Engineer: The target is a GNAT family acetyltransferase from Dehalococcoides, and the site is a mostly helical patch on its surface.

The target sequence is: MIYTQGKLTRLRDKRLEDASLDYVWQTDPELSRLDAAEPLTIPFRTFLGEYLFVLENSLALRVQFGIETLKGEYIGYCACYNLDSAAAEAEVGIMIGQKEYWGKGYGSDALRQMIDYAFKGLKLKRLHLKTLHDNSRAQLCFKKCGFKPFAEKESGQYRFLLMELLKADWLKNKDMLAEDCQPNKV

Our starting minibinder, 70 residues long, is: DEEDSEEDRRFIKALLILLEDKYDKEKIEELTPEQEEKLKEAADSIMDLAEKGLTVDEMVEILVKAIFGE

The predicted pose of the binder on its target:
């Protein structure tokens, strides 16, 4: 089911067929490093079975979507994790696994849709994330969507930039952010 | 051992769901025991290819040929 549509992407339910590309992306050393994770080492048969289990057993503290181009190409996924109803906050993550779509606005277009869903649909008040300190492309994507740095953290060999977006700030700048994403002078 | 058997069941179930969605639900629901064995043998033989980026459509095509001789 397609939940939302932006200018370049749409968000939909994840499907079992997505597992093939997810596996390629999650075993890729470059993508795993950028996501501050070790590449998967489990066999595909194990991954596929676990993928089905997750699809069949909705996770209460997690909301996830597949990211498609407007032509229907599956290019990545995004999620809210660790939903905390009492604090009205969640952690967000996004993966654009198809490298040909990097640096062209697809990530930020999808992330804006996720943010809108989180604040309006899930009624959250704060979103936060962590990204590698040296991942300039991801940081730029998050900043374009209104996230602001608030801390740094070292964990193992990784240095993270911690970023957040408050609903109150998002509401103040919502029309401004939408116009910044559109070439209104063209 | 039982965890391995449960893992195998989930894997085969996932393959059956993909085959139902991408090929023919009625034929897949009515597999004979012989056809189920062919599915399992074919699935074992293509796992290396799947790990190297075989698409779901390609995987279904290979499995269908192995099961039905098409």
């Amino acid at each position: 089911m397609i939940y939302t549509q932006g200018k370049l992407t749409r968000l939909r339910d994840k499907r079992l067929e997505d597992a093939s590309l997810d596996y390629v992306w999650q075993t890729d050393p470059e993508l795993s490093r950028l996501d501050a994770a070790e590449p998967l080492t489990i066999p595909f048969r194990t991954f596929l079975g676990e993928y089905l289990f997750v699809l069949e057993n909705s996770l209460a503290l997690r909301v996830q979507f597949g990211i498609e181009t407007l032509k229907g190409e599956y290019i990545g996924y995004c999620a809210c994790y660790n939903l905390d109803s009492a604090a009205a906050e969640a952690e967000v993550g996004i993966m654009i696994g198809q490298k040909e779509y990097w640096g062209k606005g697809y990530g930020s277009d999808a992330l804006r849709q996720m943010i809108d869903y989180a604040f309006k649909g899930l009624k959250l008040k704060r979103l936060h994330l962590k990204t590698l300190h040296d991942n300039s492309r991801a940081q730029l994507c998050f900043k374009k969507c209104g996230f602001k740095p608030f801390a740094e953290k070292e964990s193992g060999q990784y240095r993270f930039l911690l970023m957040e977006l408050l609903k109150a700030d998002w509401l103040k700048n919502k029309d401004m952010l939408a116009e910044d994403c559109q070439p209104n002078k063209v | 051992d039982e965890e391995d058997s449960e893992e195998d069941r989930r894997f085969i179930k996932a393959l059956l769901i993909l085959l139902e969605d991408k090929y023919d639900k009625e034929k897949i629901e009515e597999l004979t025991p012989e056809q189920e064995e062919k599915l399992k043998e074919a699935a074992d033989s293509i796992m290396d290819l799947a790990e190297k980026g075989l698409t779901v459509d390609e995987m279904v095509e290979i499995l269908v040929k192995a099961i039905f001789g098409e």

What does the site offer?

Analyst: The target presents nonpolar L16, P43, F44, L48 and L52, charged E17, R45 and E56, and also S20, Y23, T46 and G49. The binder meets them mainly through helices 1 and 3, plus part of helix 4. All the structures and outcomes here come from computational predictions of that interface, and none is measured. Each round mutates the best binder so far, the parent sequence, and is judged against it.

Engineer: Would you classify A14→V + M47→Q as enhancing, neutral or detrimental to affinity?

Analyst: Strongly detrimental, by prediction. In the parent sequence, binder A14 on helix 1 nestles against target L16, L48 and L52, while M47 on helix 3 lies against target R45. The variant has no reliable bound structure. A branched valine may crowd the leucines, but the two mutations cannot be separated, and neither is kept.

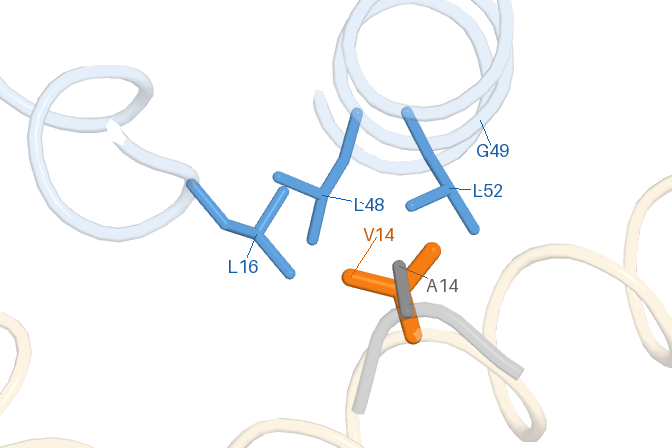
A14→V is shown near target L16, L48 and L52, with the old side chain gray, the new one orange and target residues blue. Here and below, any dashes link polar atoms that lie close in one sampled model; the text follows the consensus of the predictions, so the two can differ.

Engineer: I only have budget for variants that improve binding. Does E51→A qualify?

Analyst: It doesn't; predicted binding goes down. Binder E51, on helix 3, rests against target Y23, P43 and F44 and hydrogen-bonds to the F44 backbone. Alanine only grazes Y23. Losing both reach and a hydrogen bond probably explains the drop, so E51 stays.

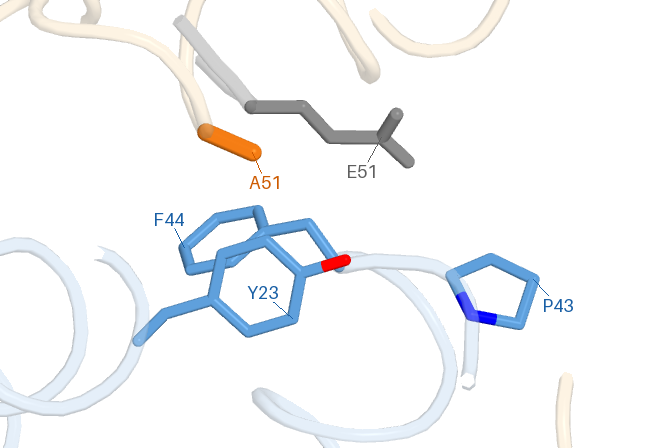
E51→A is shown beside target Y23, P43 and F44.

Engineer: I need a binder at least as good as the parent sequence. Does K13→Y clear that bar?

Analyst: No, it is predicted to fall far short. Binder K13, on helix 1, lies along target L52 and forms a salt bridge with target E56. With tyrosine, the binder cannot be placed confidently. The lost charge or the rigid ring could be responsible, and the mutation is dropped.

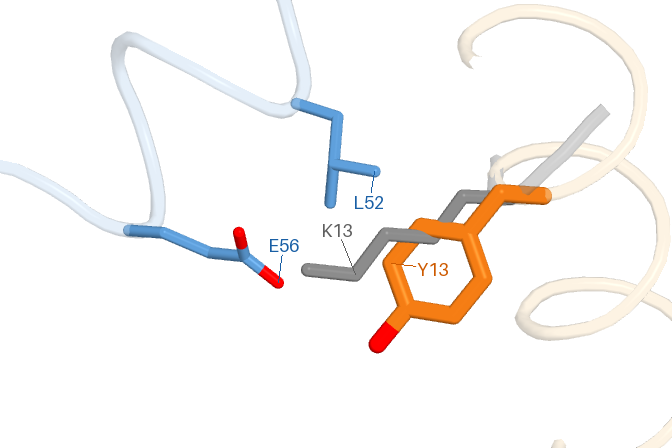
K13→Y is shown with target L52 and E56.

Engineer: Does F11→E impair binding?

Analyst: Yes, modelled binding is severely impaired. The ring of binder F11, on helix 1, contacts target R45 and L48, and no convincing complex emerges with glutamate. Although an acid could in principle pair with R45, this spot seems to need a broad nonpolar surface. The parent sequence stands.

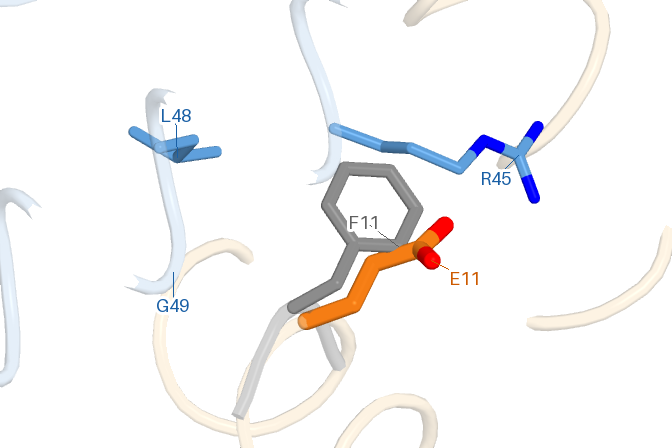
F11→E is shown near target R45, L48 and G49.

Engineer: Is V56→R expected to increase affinity?

Analyst: No; a large decrease is expected. Binder V56, on helix 4, sits against target E17. Arginine offers a complementary charge, yet the variant has no dependable binding geometry. It may simply be too large for the space, so valine remains.

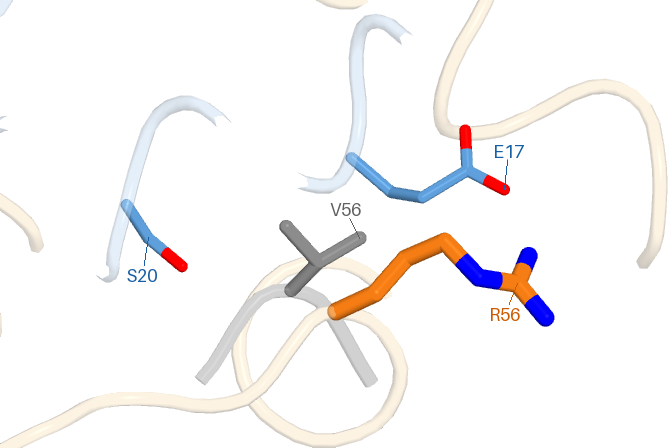
V56→R is shown next to target E17 and S20.

Engineer: How would you classify F11→Y + E51→M: enhancing, neutral or detrimental?

Analyst: Detrimental to predicted affinity. Binder Y11 retains the contacts with target R45 and L48, and binder L15 picks up target L48. However, M51 holds only target Y23, giving up P43, F44 and the backbone hydrogen bond. That makes position 51 the likelier cause, though this round doesn't isolate it. The pair is discarded.

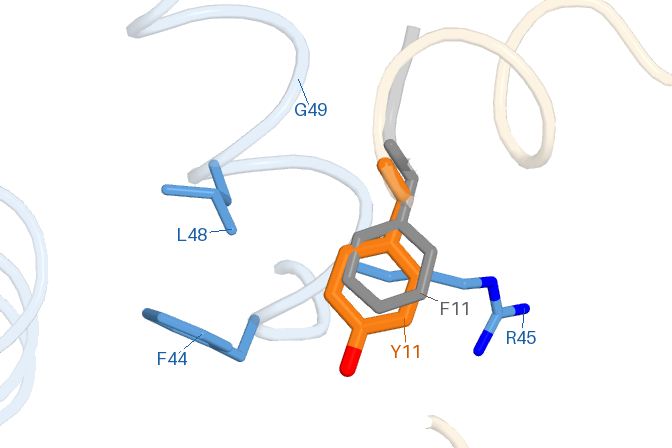
F11→Y is shown among target F44, R45, L48 and G49.

Engineer: Does M47→A qualify for my improvements-only budget?

Analyst: It qualifies; computed binding goes up. Methionine leans on target R45, whereas alanine only brushes target F44 and R45. Meanwhile, binder F11 gains contact with F44. Trimming the side chain may let its neighbours settle more closely against the target. A47 joins the parent sequence.

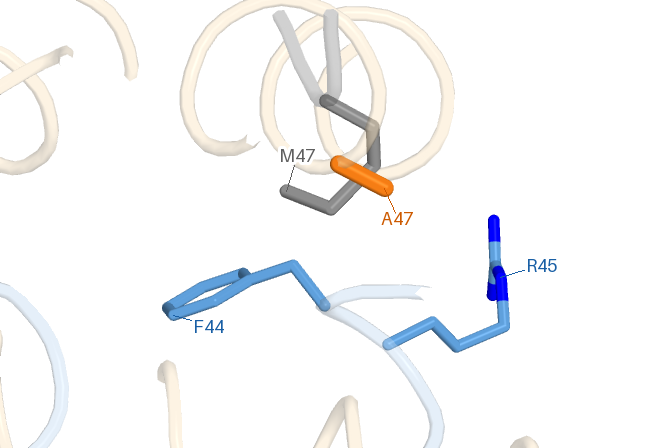
M47→A is shown beside target F44 and R45.

Engineer: Is A50→M at least as good as that new parent sequence?

Analyst: Yes, and it is predicted to surpass it. Both residues at this helix 3 position contact target F44, and the longer, flexible methionine may cover the ring better. The contacts alone don't explain the gain, since binder A14 loses target L16 and binder M59 loses target F44. M50 is carried forward.

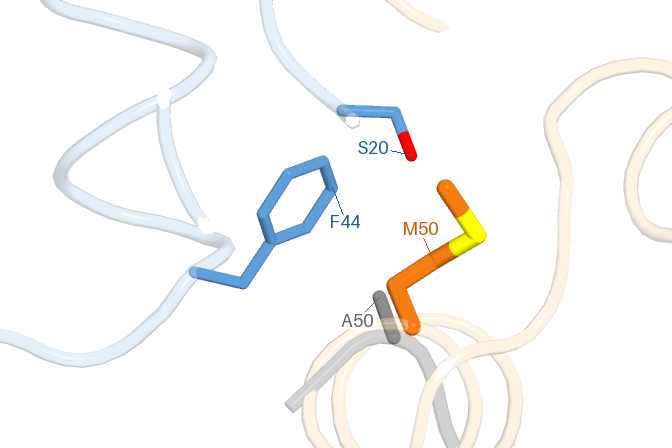
A50→M is shown with target S20 and F44.

Engineer: With A47 and M50 in the binder, does E51→A impair binding?

Analyst: Yes, predicted binding is greatly impaired. Alanine again gives up target P43, F44 and the backbone hydrogen bond, and hardly reaches Y23. Binder A14 regains target L16, but binder F11 loses target F44. The glutamate may help hold the surrounding packing together, and it stays.

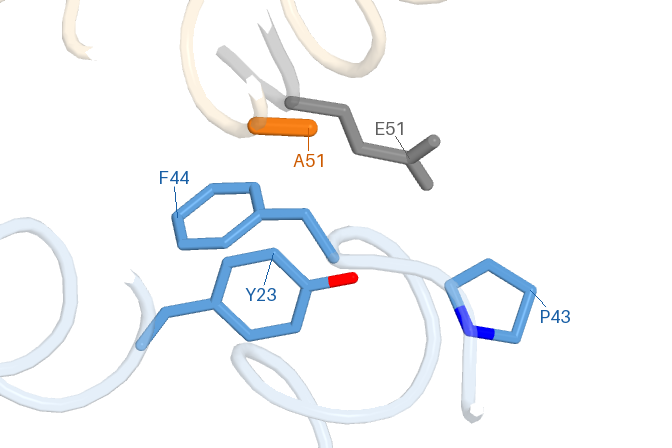
E51→A is shown facing target Y23, P43 and F44.

Engineer: Should I expect A14→F to increase affinity?

Analyst: No; expect a steep decrease. Binder A14 currently fits against target L48 and L52, and phenylalanine leaves no trustworthy bound arrangement. Together with the earlier variant containing valine, this suggests room for only a small side chain. Alanine is retained.

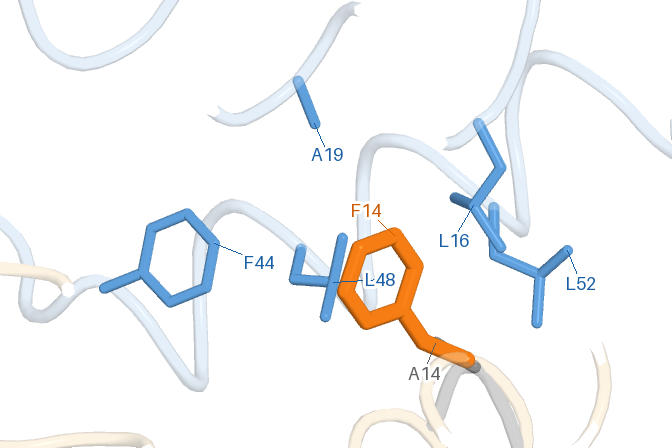
A14→F is overlaid on the parent sequence's pose, near target L16, A19, F44, L48 and L52.

Engineer: Is K22→R + E51→Q enhancing, neutral or detrimental?

Analyst: Detrimental, according to the prediction. Binder position 22, on helix 1, forms a salt bridge with target E17 either way. Q51 preserves the glutamate's contacts and adds a hydrogen bond to target Y23, while binder A47 gains contact with target R45. These contacts don't account for the decline. The lost negative charge might matter, but either mutation could be responsible, and neither is kept.

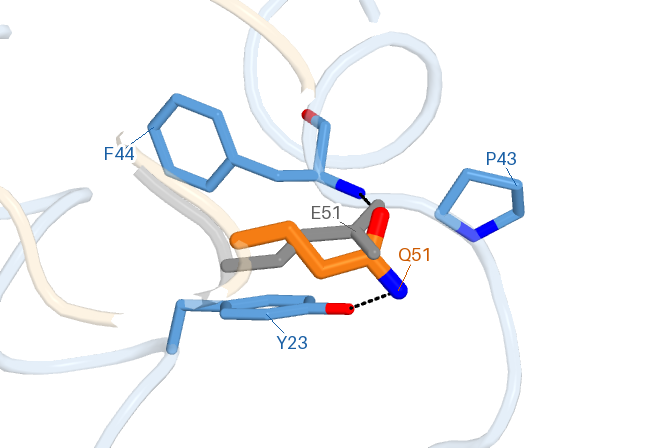
E51→Q is shown beside target Y23, P43 and F44.

Engineer: If I pay only for better binding, does F11→Y + K13→R qualify?

Analyst: It does; predicted binding rises. Binder Y11 keeps target R45 and L48 but loses F44. R13, like lysine, lies on target L52 and pairs with E56, and binder L18 gains target L48. Arginine may make a better salt bridge while tyrosine preserves the aromatic surface, but neither can be credited alone. Both enter the parent sequence.

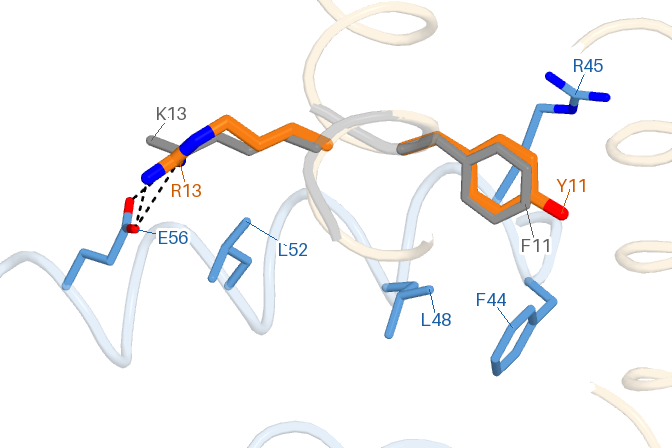
F11→Y + K13→R is shown with target F44, R45, L48, L52 and E56.

Engineer: I need to match this updated parent sequence. Does E51→A clear that bar?

Analyst: No, its computed binding falls short. Here binder E51 contacts target Y23 and F44 and hydrogen-bonds to the F44 backbone. Alanine keeps only Y23, and binder L18 loses target L48. Touching Y23 apparently cannot replace the hold on F44, so E51 remains.

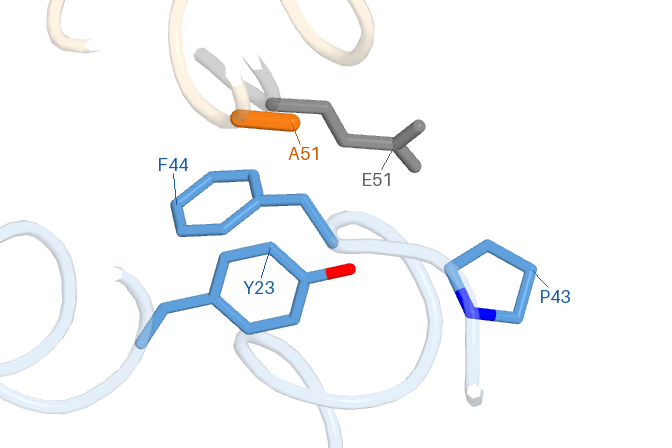
E51→A is shown near target Y23, P43 and F44.

Engineer: Does V56→A impair binding?

Analyst: Yes, it is predicted to. Alanine still touches target E17, but contacts shift elsewhere. Binder Y11 and M59 gain target F44, and binder L15 replaces L18 against target L48. Binder E51 loses both its packing and its hydrogen bond with F44. Valine may therefore act as a spacer that sets how the binder sits, and it is kept.

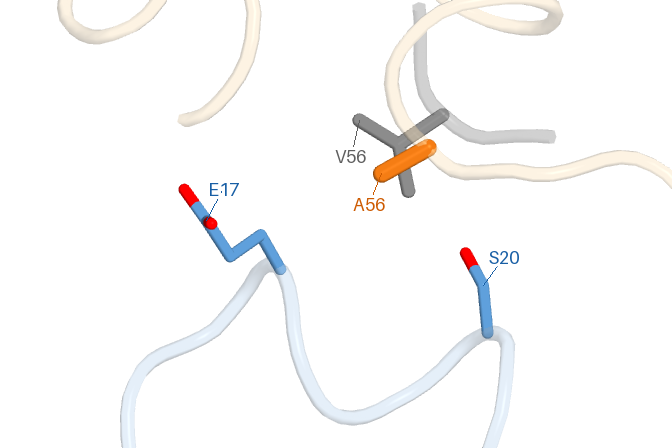
V56→A is shown beside target E17 and S20.

Engineer: Is I12→Y expected to increase affinity?

Analyst: No; essentially no change is expected. Binder I12, on helix 1, has no consistent contact with the target. Tyrosine just skims target R45, and binder R10 gains target F53. These additions seem too peripheral to matter, so the parent sequence is unchanged.

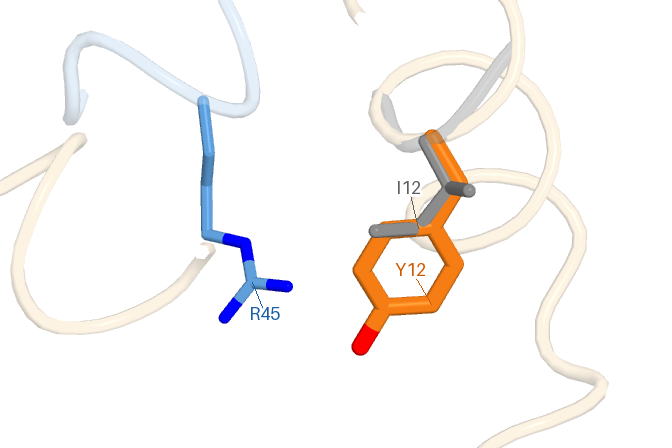
I12→Y is shown with target R45.

Engineer: Which design comes out best overall?

Analyst: The one carrying F11→Y + K13→R + M47→A + A50→M. It is predicted to bind far better than the starting design, and its interface is modelled with confidence.

Its sequence is: DEEDSEEDRRYIRALLILLEDKYDKEKIEELTPEQEEKLKEAADSIADLMEKGLTVDEMVEILVKAIFGE

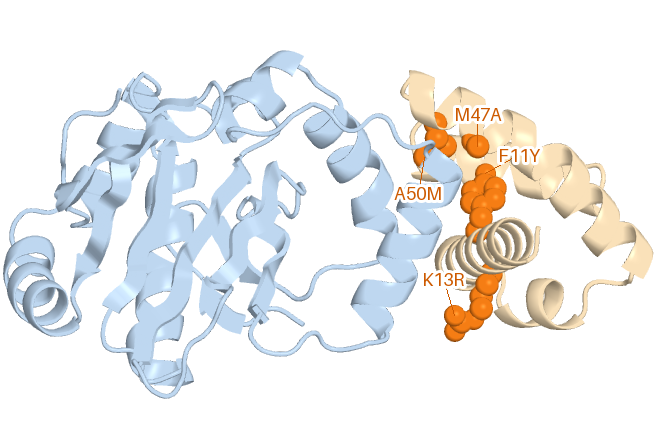
The whole final complex is shown with the target pale blue, the binder pale orange and the side chains that differ from the start as orange spheres.

Engineer: So what does this target want from a binder?

Analyst: On helix 1, the predictions favor a close nonpolar fit to the target's leucines: an aromatic ring at binder position 11, a small alanine at 14, and aliphatic I17 and L18. A long, positive side chain at 13 reaches target E56. The model also pairs binder D8 and D44 with target R45, binder K22 with target E17, and binder E7 with target T46, although no round isolates those contributions.

Around target F44, they favor a small residue at binder position 47, methionine at 50, and glutamate at 51 to accept the backbone hydrogen bond. At binder position 56, valine suits target E17 better than either alanine or arginine. They argue against bulk at 14, an acid at 11, trading the charge at 13 for a ring, and shortening the glutamate at 51.